The target was a bacterial XRE family transcriptional regulator, with the sequence: MQRFGEKLHALRTMHNMTLKELANHFGFSAHSYIIALESGQKLPSVEFVVGIARLFDVTTDQLLKDELDLELQLENSREQ

The starting antibody Fv, its heavy (HC) and light (LC) chains each numbered sequentially, was: VH: EVQLQQSGAELVKPGASVKLSCTASGFSLRFYAIHWVKQRPEQGLEWIGRIPTVLGIAKYDPKFQGKATITADTSSNSAYLQLSSLTSEDTAVYYCSRPYGRISLYYWGQGTLVTVSA VL: DIQMTQSPSSLSASLGGKVTITCKASQDIYNVLAWYQHKPGKGPRLLIHYSSKLLPGIPSRFSGSGSGRDYSFSISNLEPEDIATYYCLQDYDGITFGGGTKLEIK

Predicted structure:
Amino acid sequence: MQRFGEKLHALRTMHNMTLKELANHFGFSAHSYIIALESGQKLPSVEFVVGIARLFDVTTDQLLKDELDLELQLENSREQ
Amino acid sequence: EVQLQQSGAELVKPGASVKLSCTASGFSLRFYAIHWVKQRPEQGLEWIGRIPTVLGIAKYDPKFQGKATITADTSSNSAYLQLSSLTSEDTAVYYCSRPYGRISLYYWGQGTLVTVSA
Amino acid sequence: DIQMTQSPSSLSASLGGKVTITCKASQDIYNVLAWYQHKPGKGPRLLIHYSSKLLPGIPSRFSGSGSGRDYSFSISNLEPEDIATYYCLQDYDGITFGGGTKLEIK
């Protein structure tokens, strides 16, 4: 799950969300945490991964498995 | 390999509109946002807005709401910046830019000079 | 909107010297700040992201620091190729550039 931060950035920006807006969505003690996740300084908790998966309607595997390309998985989901 | 090729310089009259292009090679606009940035002499750089490729709904800095329109065309693999009701304040170089990883403005086009002159 | 106040607007310094440029944000931006180099006729070049992280291939004589609202950028051992305009950029809430600093080497 080394690509989690880059996938989070991609999902957030695809949905036209700033870092501030995403942090506000998850509660406001979360600002430093979410920024550390996007920058790659920290790895996410299981609860946060589930929260992101629900928010952006993606699977936890799409977020956590570095071999899965987020863009290809989102395109396949849209075709359904 | 990633390249952003911008259209040529424009000389336009006040009150007119202009449409600038930014053509991508080495990647598809279906998967990446394109940002637009204005550079005026003496005023520096200003972010105009971006178009996210998946959602297709552009977002703008409030200063450019109503002035700028950002679109994209997947068939030509190009993004566009349209500037309306041109004034001398719109005389600038305009850049397009693409993200890389966690960085919003990483790859840059060469810039397009727009000159608004009576 | 987050405003970025960059200073100074221009600098003149000697080869081999050191310069420091500052940016102050109107609110906390949690280190989501980048530094760009811009030379005429080219697109800007990213030097530093997340306040202090050098991009691969950027010489170590470039450095950044700061937190909260207050950020600094320094160039040591100035070289002629460093003649450029430098900008900070915040990417925490929207995207806002600082006003820029023109660097000249005398």

All structures and binding effects described here were predicted by computation, and none is an experimental finding.

## Mutant 1: HC 31

The HC p.Phe31Lys variant showed better predicted binding than the starting design and became the best design so far. In CDR-H1, HC Phe31 had packed against target Glu71. The lysine made no lasting contact, and HC Arg30 lost its salt bridge to target Glu75. These contacts did not explain the gain, although a positive charge may have suited this acidic stretch.

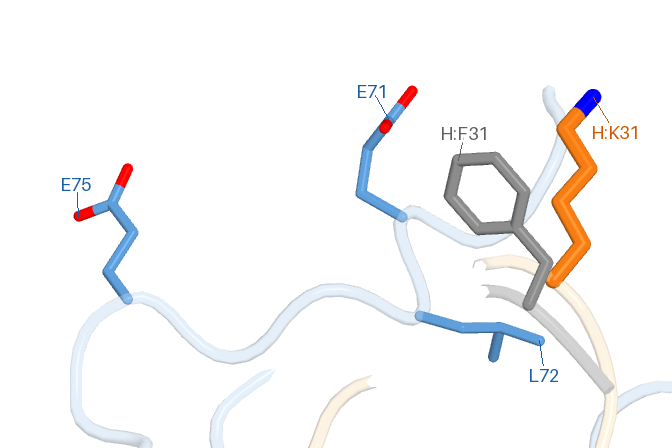
HC p.Phe31Lys near target Glu71 and Glu75, with the old side chain in gray, the new one in orange and target residues in blue. In every panel, a dashed line is a polar contact in that particular model; the text goes by what most predictions agree on, which may be fewer bonds.

## Mutant 2: HC 54 and 100

For binding to the target, HC p.Val54Gly + HC p.Tyr100Phe was predicted to be beneficial, and both edits were carried forward. The CDR-H2 valine had rested against target Met14 and Gln73, whereas glycine only grazed target Glu75. Neither aromatic residue at HC 100, in CDR-H3, engaged the target steadily. LC Tyr92 gained packing against target His31, so a smaller, more flexible CDR-H2 may have let the Fv settle better, but the edits' contributions could not be separated here.

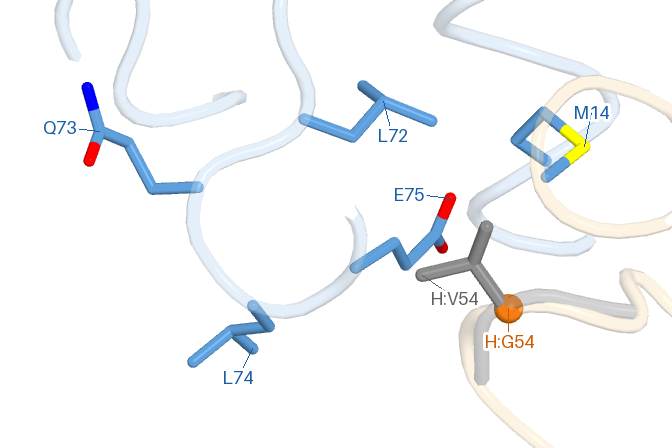
HC p.Val54Gly with target Met14, Gln73 and Glu75.

## Mutant 3: HC 30

Adding HC p.Arg30Asp was expected to make binding no different, and it was not retained. The CDR-H1 arginine had by now formed a hydrogen bond with target Gln80; aspartate merely brushed target Met14. Tolerance of a charge reversal suggested that this contact contributed little.

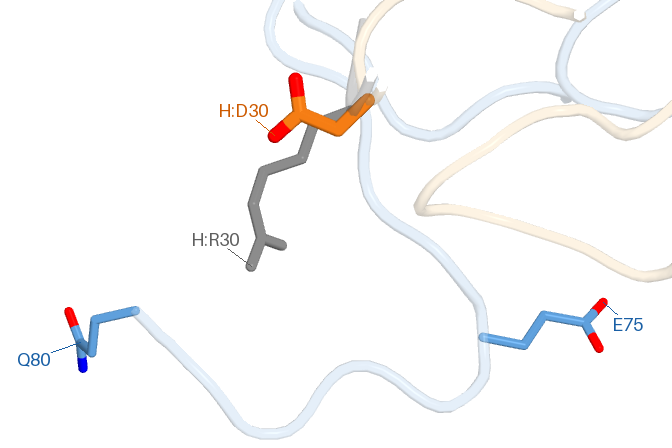
HC p.Arg30Asp with target Glu75 and Gln80.

## Mutant 4: HC 54 and LC 94

The predicted affinity of HC p.Gly54Val + LC p.Gly94Ser sank far below that of the best design so far, and the pair was discarded. The glycines, in CDR-H2 and CDR-L3, had lightly touched target Glu75 and Thr18, respectively, and neither replacement held a contact. The binder shifted on the target, and HC Ser104 lost its hydrogen bond to target His9. Added side chains may have crowded or constrained the loops, but neither edit could be blamed alone.

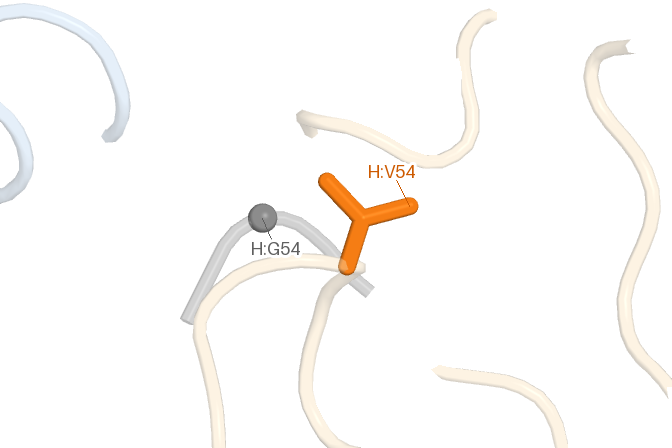
HC p.Gly54Val, with the old binder superimposed on the new pose and no target residue near enough to draw.

## Mutant 5: HC 52

With HC p.Pro52Ala, the complex was predicted to form about as readily, so proline stayed. Both residues packed against target Met14 from CDR-H2. A small nonpolar side chain apparently sufficed, without the rigidity of the proline ring.

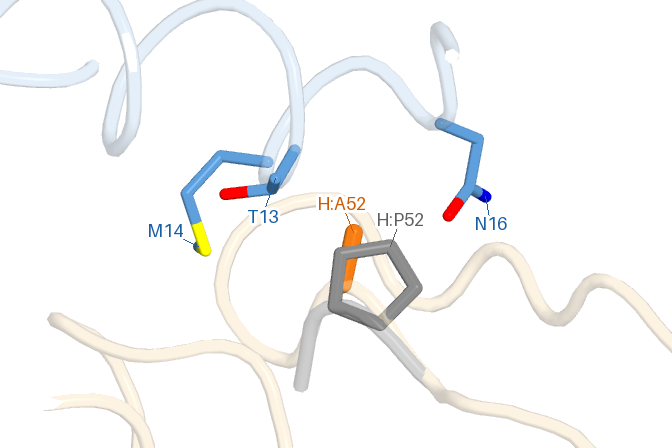
HC p.Pro52Ala with target Thr13, Met14 and Asn16.

## Mutant 6: LC 92

In the model, the LC p.Tyr92Arg variant seemed to bind far less strongly than the best design so far, and it was rejected. From CDR-L3, the tyrosine had made backbone-to-backbone hydrogen bonds with target Leu19 and Lys20, packed against both and against target His31 and Ile35, and hydrogen-bonded to that histidine. With arginine, no reliable binding geometry emerged. A flexible, charged chain was probably a poor substitute for a flat ring on this partly hydrophobic patch, especially beside a target lysine.

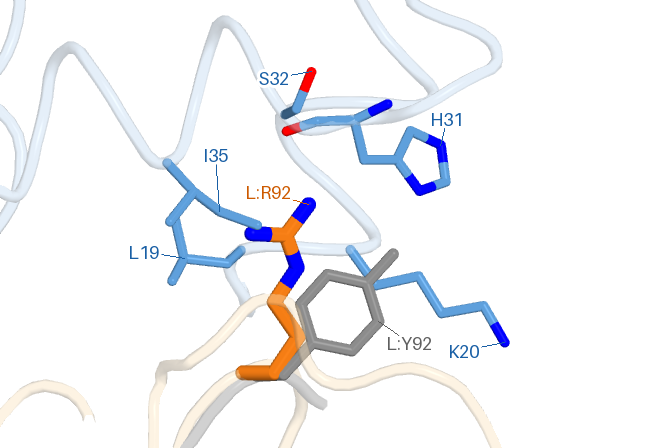
LC p.Tyr92Arg, superimposed on the earlier design's pose, with target Leu19, Lys20, His31 and Ile35.

## Mutant 7: HC 101

The HC p.Gly101Ala variant showed better computed binding and became the best design so far. The CDR-H3 glycine had formed a backbone hydrogen bond with target His9, whereas alanine only skimmed target Glu6 and His9. The contacts offered no clear explanation; alanine may have helped by restricting the loop's conformations.

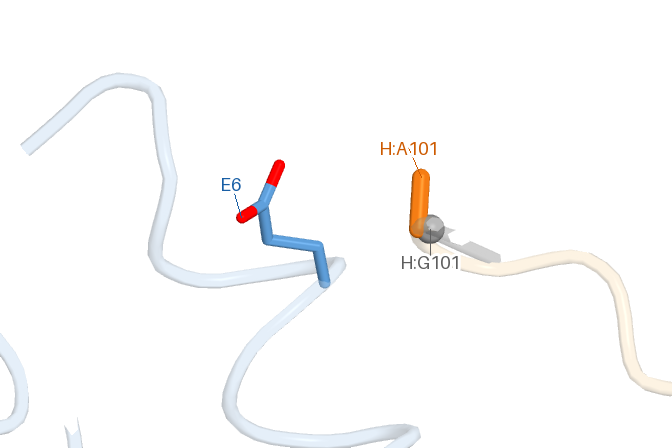
HC p.Gly101Ala with target Glu6.

## Mutant 8: LC 32

For binding, LC p.Val32Ile was predicted to be very harmful, and it was dropped. The CDR-L1 valine had nestled against target Leu19 and Ile35, but the isoleucine variant could not be placed on the target with confidence. Both side chains are hydrophobic and beta-branched, so the likely cause was a fit too close to accept one more carbon.

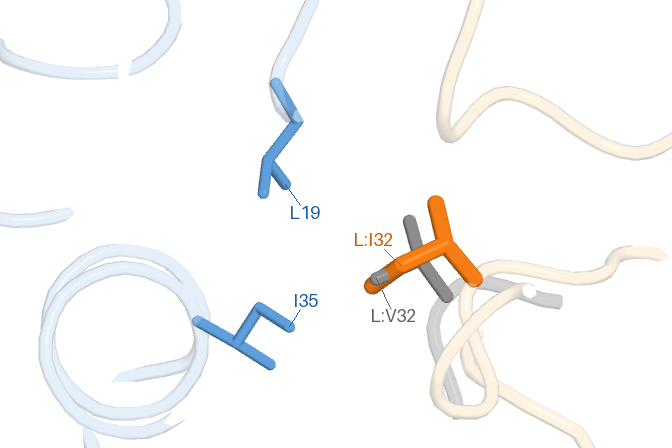
LC p.Val32Ile with target Leu19 and Ile35.

## Mutant 9: HC 99 and 102

Adding HC p.Pro99Asp + HC p.Arg102Asn was expected to make binding tighter, and this mutant became the best design so far. Within CDR-H3, the proline had made no stable contact, whereas aspartate hydrogen-bonded to target His9. Asparagine preserved the arginine's packing on target His9 and its hydrogen bond to the backbone of target Glu38, but gave up contact with target Ser39. Elsewhere, HC Ser104 no longer bonded to target His9, and LC Asp93 was no longer close to the like charge of target Glu21. A carboxylate is a plausible partner for histidine, but neither edit was tested alone.

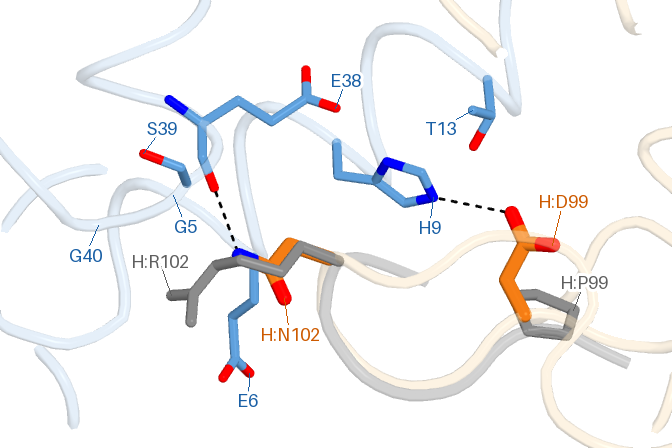
HC p.Pro99Asp + HC p.Arg102Asn with target His9, Glu38 and Ser39.

## Mutant 10: HC 100

The predicted affinity of HC p.Phe100Tyr stayed roughly level with that of the best design so far, which kept its phenylalanine. Neither ring made sustained contact with the target, and the loss of a hydrogen bond between HC Arg50 and target Asn16 had no evident cost. This reversion hinted that mutant 2 had owed more to HC Gly54, although the surrounding loop had since changed.

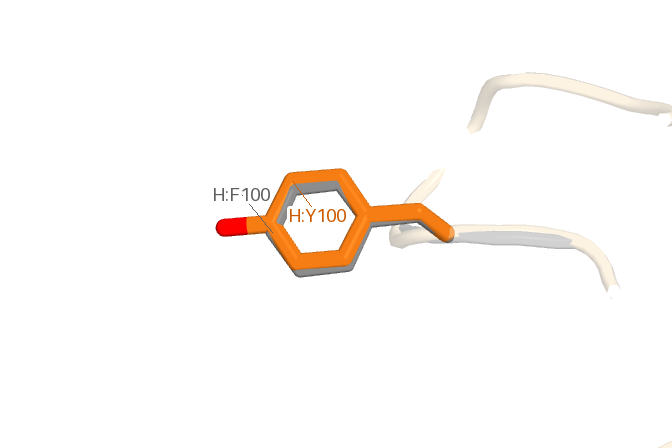
HC p.Phe100Tyr, with no target residue near enough to draw.

## Mutant 11: HC 53 and 56

With HC p.Thr53Val + HC p.Gly56Arg, the modelled complex formed about as readily, and neither edit was kept. Threonine and valine alike made only glancing contact with target Met14. The glycine had no steady partner, and arginine scarcely reached target Glu79. Both CDR-H2 positions appeared too peripheral for these changes to matter.

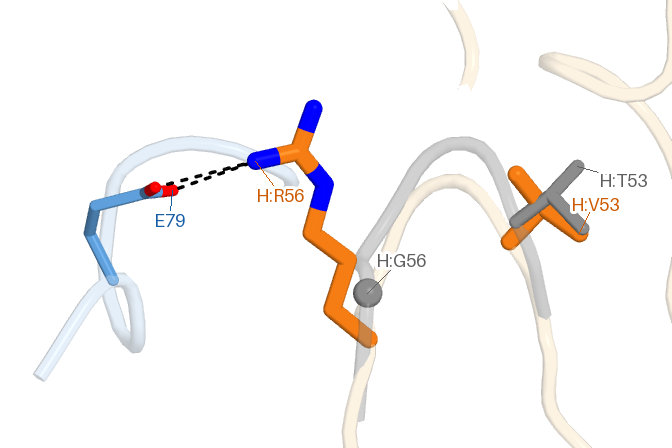
HC p.Thr53Val + HC p.Gly56Arg with target Glu79.

## Mutant 12: HC 57

The HC p.Ile57Lys variant seemed, by prediction, to bind about as strongly as the best design so far, and was set aside. Both residues hydrogen-bonded to target Asn16 through the CDR-H2 backbone, which probably explained why such different side chains were interchangeable.

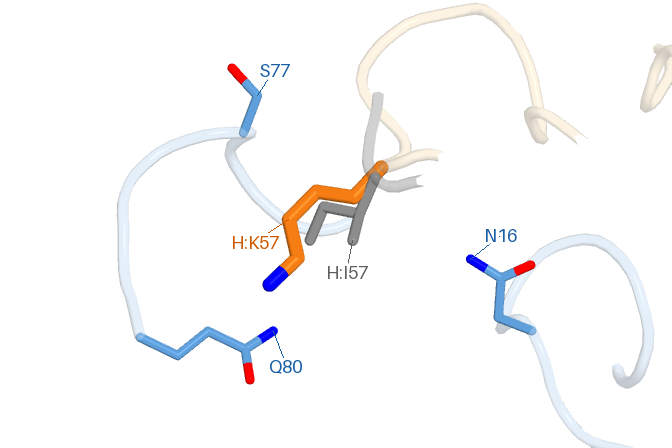
HC p.Ile57Lys with target Asn16, Ser77 and Gln80.

## Mutant 13: LC 27

The LC p.Gln27Asp variant showed essentially unchanged predicted binding and was not adopted. The CDR-L1 glutamine had hydrogen-bonded to target Lys20. Aspartate formed no lasting contact, and LC Asp93 lost its hydrogen bond to target Thr18. Despite its complementary charge, the new side chain may have been too short to reach the lysine.

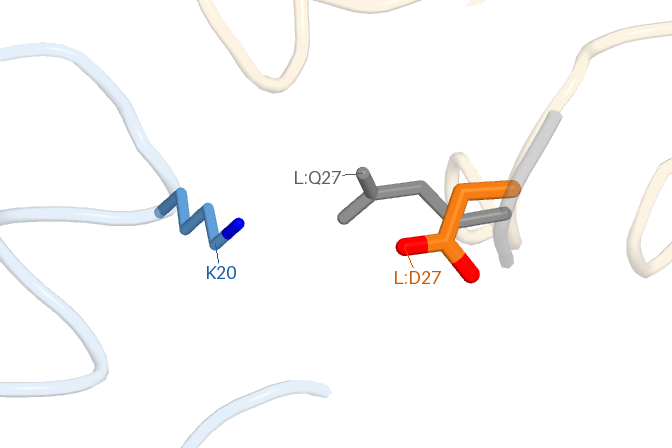
LC p.Gln27Asp with target Lys20.

## Mutant 14: HC 32 and 55

For computed binding, HC p.Tyr32Leu + HC p.Leu55Arg was inconsequential, leaving the best design so far unchanged. In CDR-H1, leucine lost the tyrosine's marginal contact with target Met14. In CDR-H2, arginine replaced packing on target His15 with a hydrogen bond to it and packed against target Met14, while HC Arg50 lost its bond to target Asn16. The gains and losses may have cancelled, or each may have been minor.

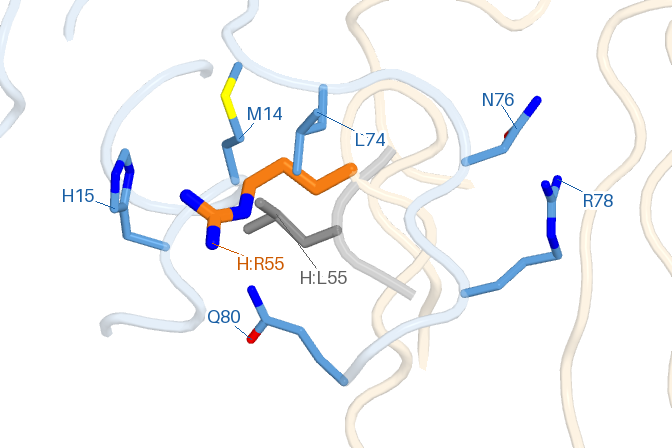
HC p.Leu55Arg with target Met14 and His15.

## Mutant 15: LC 92

Adding LC p.Tyr92Phe was expected to leave binding much the same, and tyrosine was retained. Phenylalanine preserved the backbone hydrogen bonds with target Leu19 and Lys20 and the packing against them and target Ile35. It packed against target His31 instead of hydrogen-bonding to it. Taken with the arginine variant, this suggested that the ring mattered and the hydroxyl was dispensable.

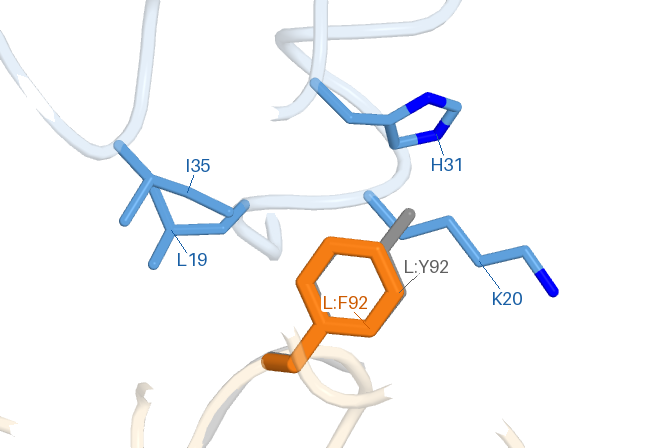
LC p.Tyr92Phe with target Leu19, Lys20, His31 and Ile35.

## The final design and the target's preferences

The best design overall was mutant 9, carrying HC p.Phe31Lys + p.Val54Gly + p.Pro99Asp + p.Tyr100Phe + p.Gly101Ala + p.Arg102Asn and an unchanged LC. It had a confidently modelled interface and far better predicted binding than the starting design. Its sequence was: VH: EVQLQQSGAELVKPGASVKLSCTASGFSLRKYAIHWVKQRPEQGLEWIGRIPTGLGIAKYDPKFQGKATITADTSSNSAYLQLSSLTSEDTAVYYCSRDFANISLYYWGQGTLVTVSA VL: DIQMTQSPSSLSASLGGKVTITCKASQDIYNVLAWYQHKPGKGPRLLIHYSSKLLPGIPSRFSGSGSGRDYSFSISNLEPEDIATYYCLQDYDGITFGGGTKLEIK

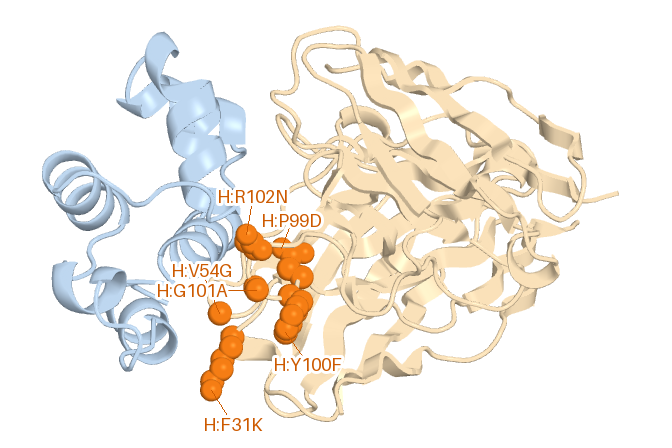
The final complex, with the target in pale blue, the binder in pale orange and side chains differing from the start as orange spheres.

The predictions favored preserving the LC's fit against target Leu19, Lys20, His31 and Ile35. This called for an aromatic ring at LC 92 and a compact valine at LC 32, with LC Tyr30 packing alongside and LC Asp93 forming a salt bridge to target Lys20.

In CDR-H3, they favored alanine at HC 101 and, as a pair, short polar residues at HC 99 and 102, aspartate and asparagine, addressing target His9 and the Glu38 backbone. Lysine was preferred to phenylalanine at HC 31, where the final model showed a salt bridge to target Glu71. CDR-H2 met target Met14 to Asn16 with a small nonpolar residue at HC 52 and the backbone of HC 57, and glycine was the tentative preference at HC 54.

Charge changes at HC 30, HC 57 and LC 27 offered no predicted gain. The changes to avoid were arginine at LC 92, extra bulk at LC 32, and the combination of valine at HC 54 with serine at LC 94.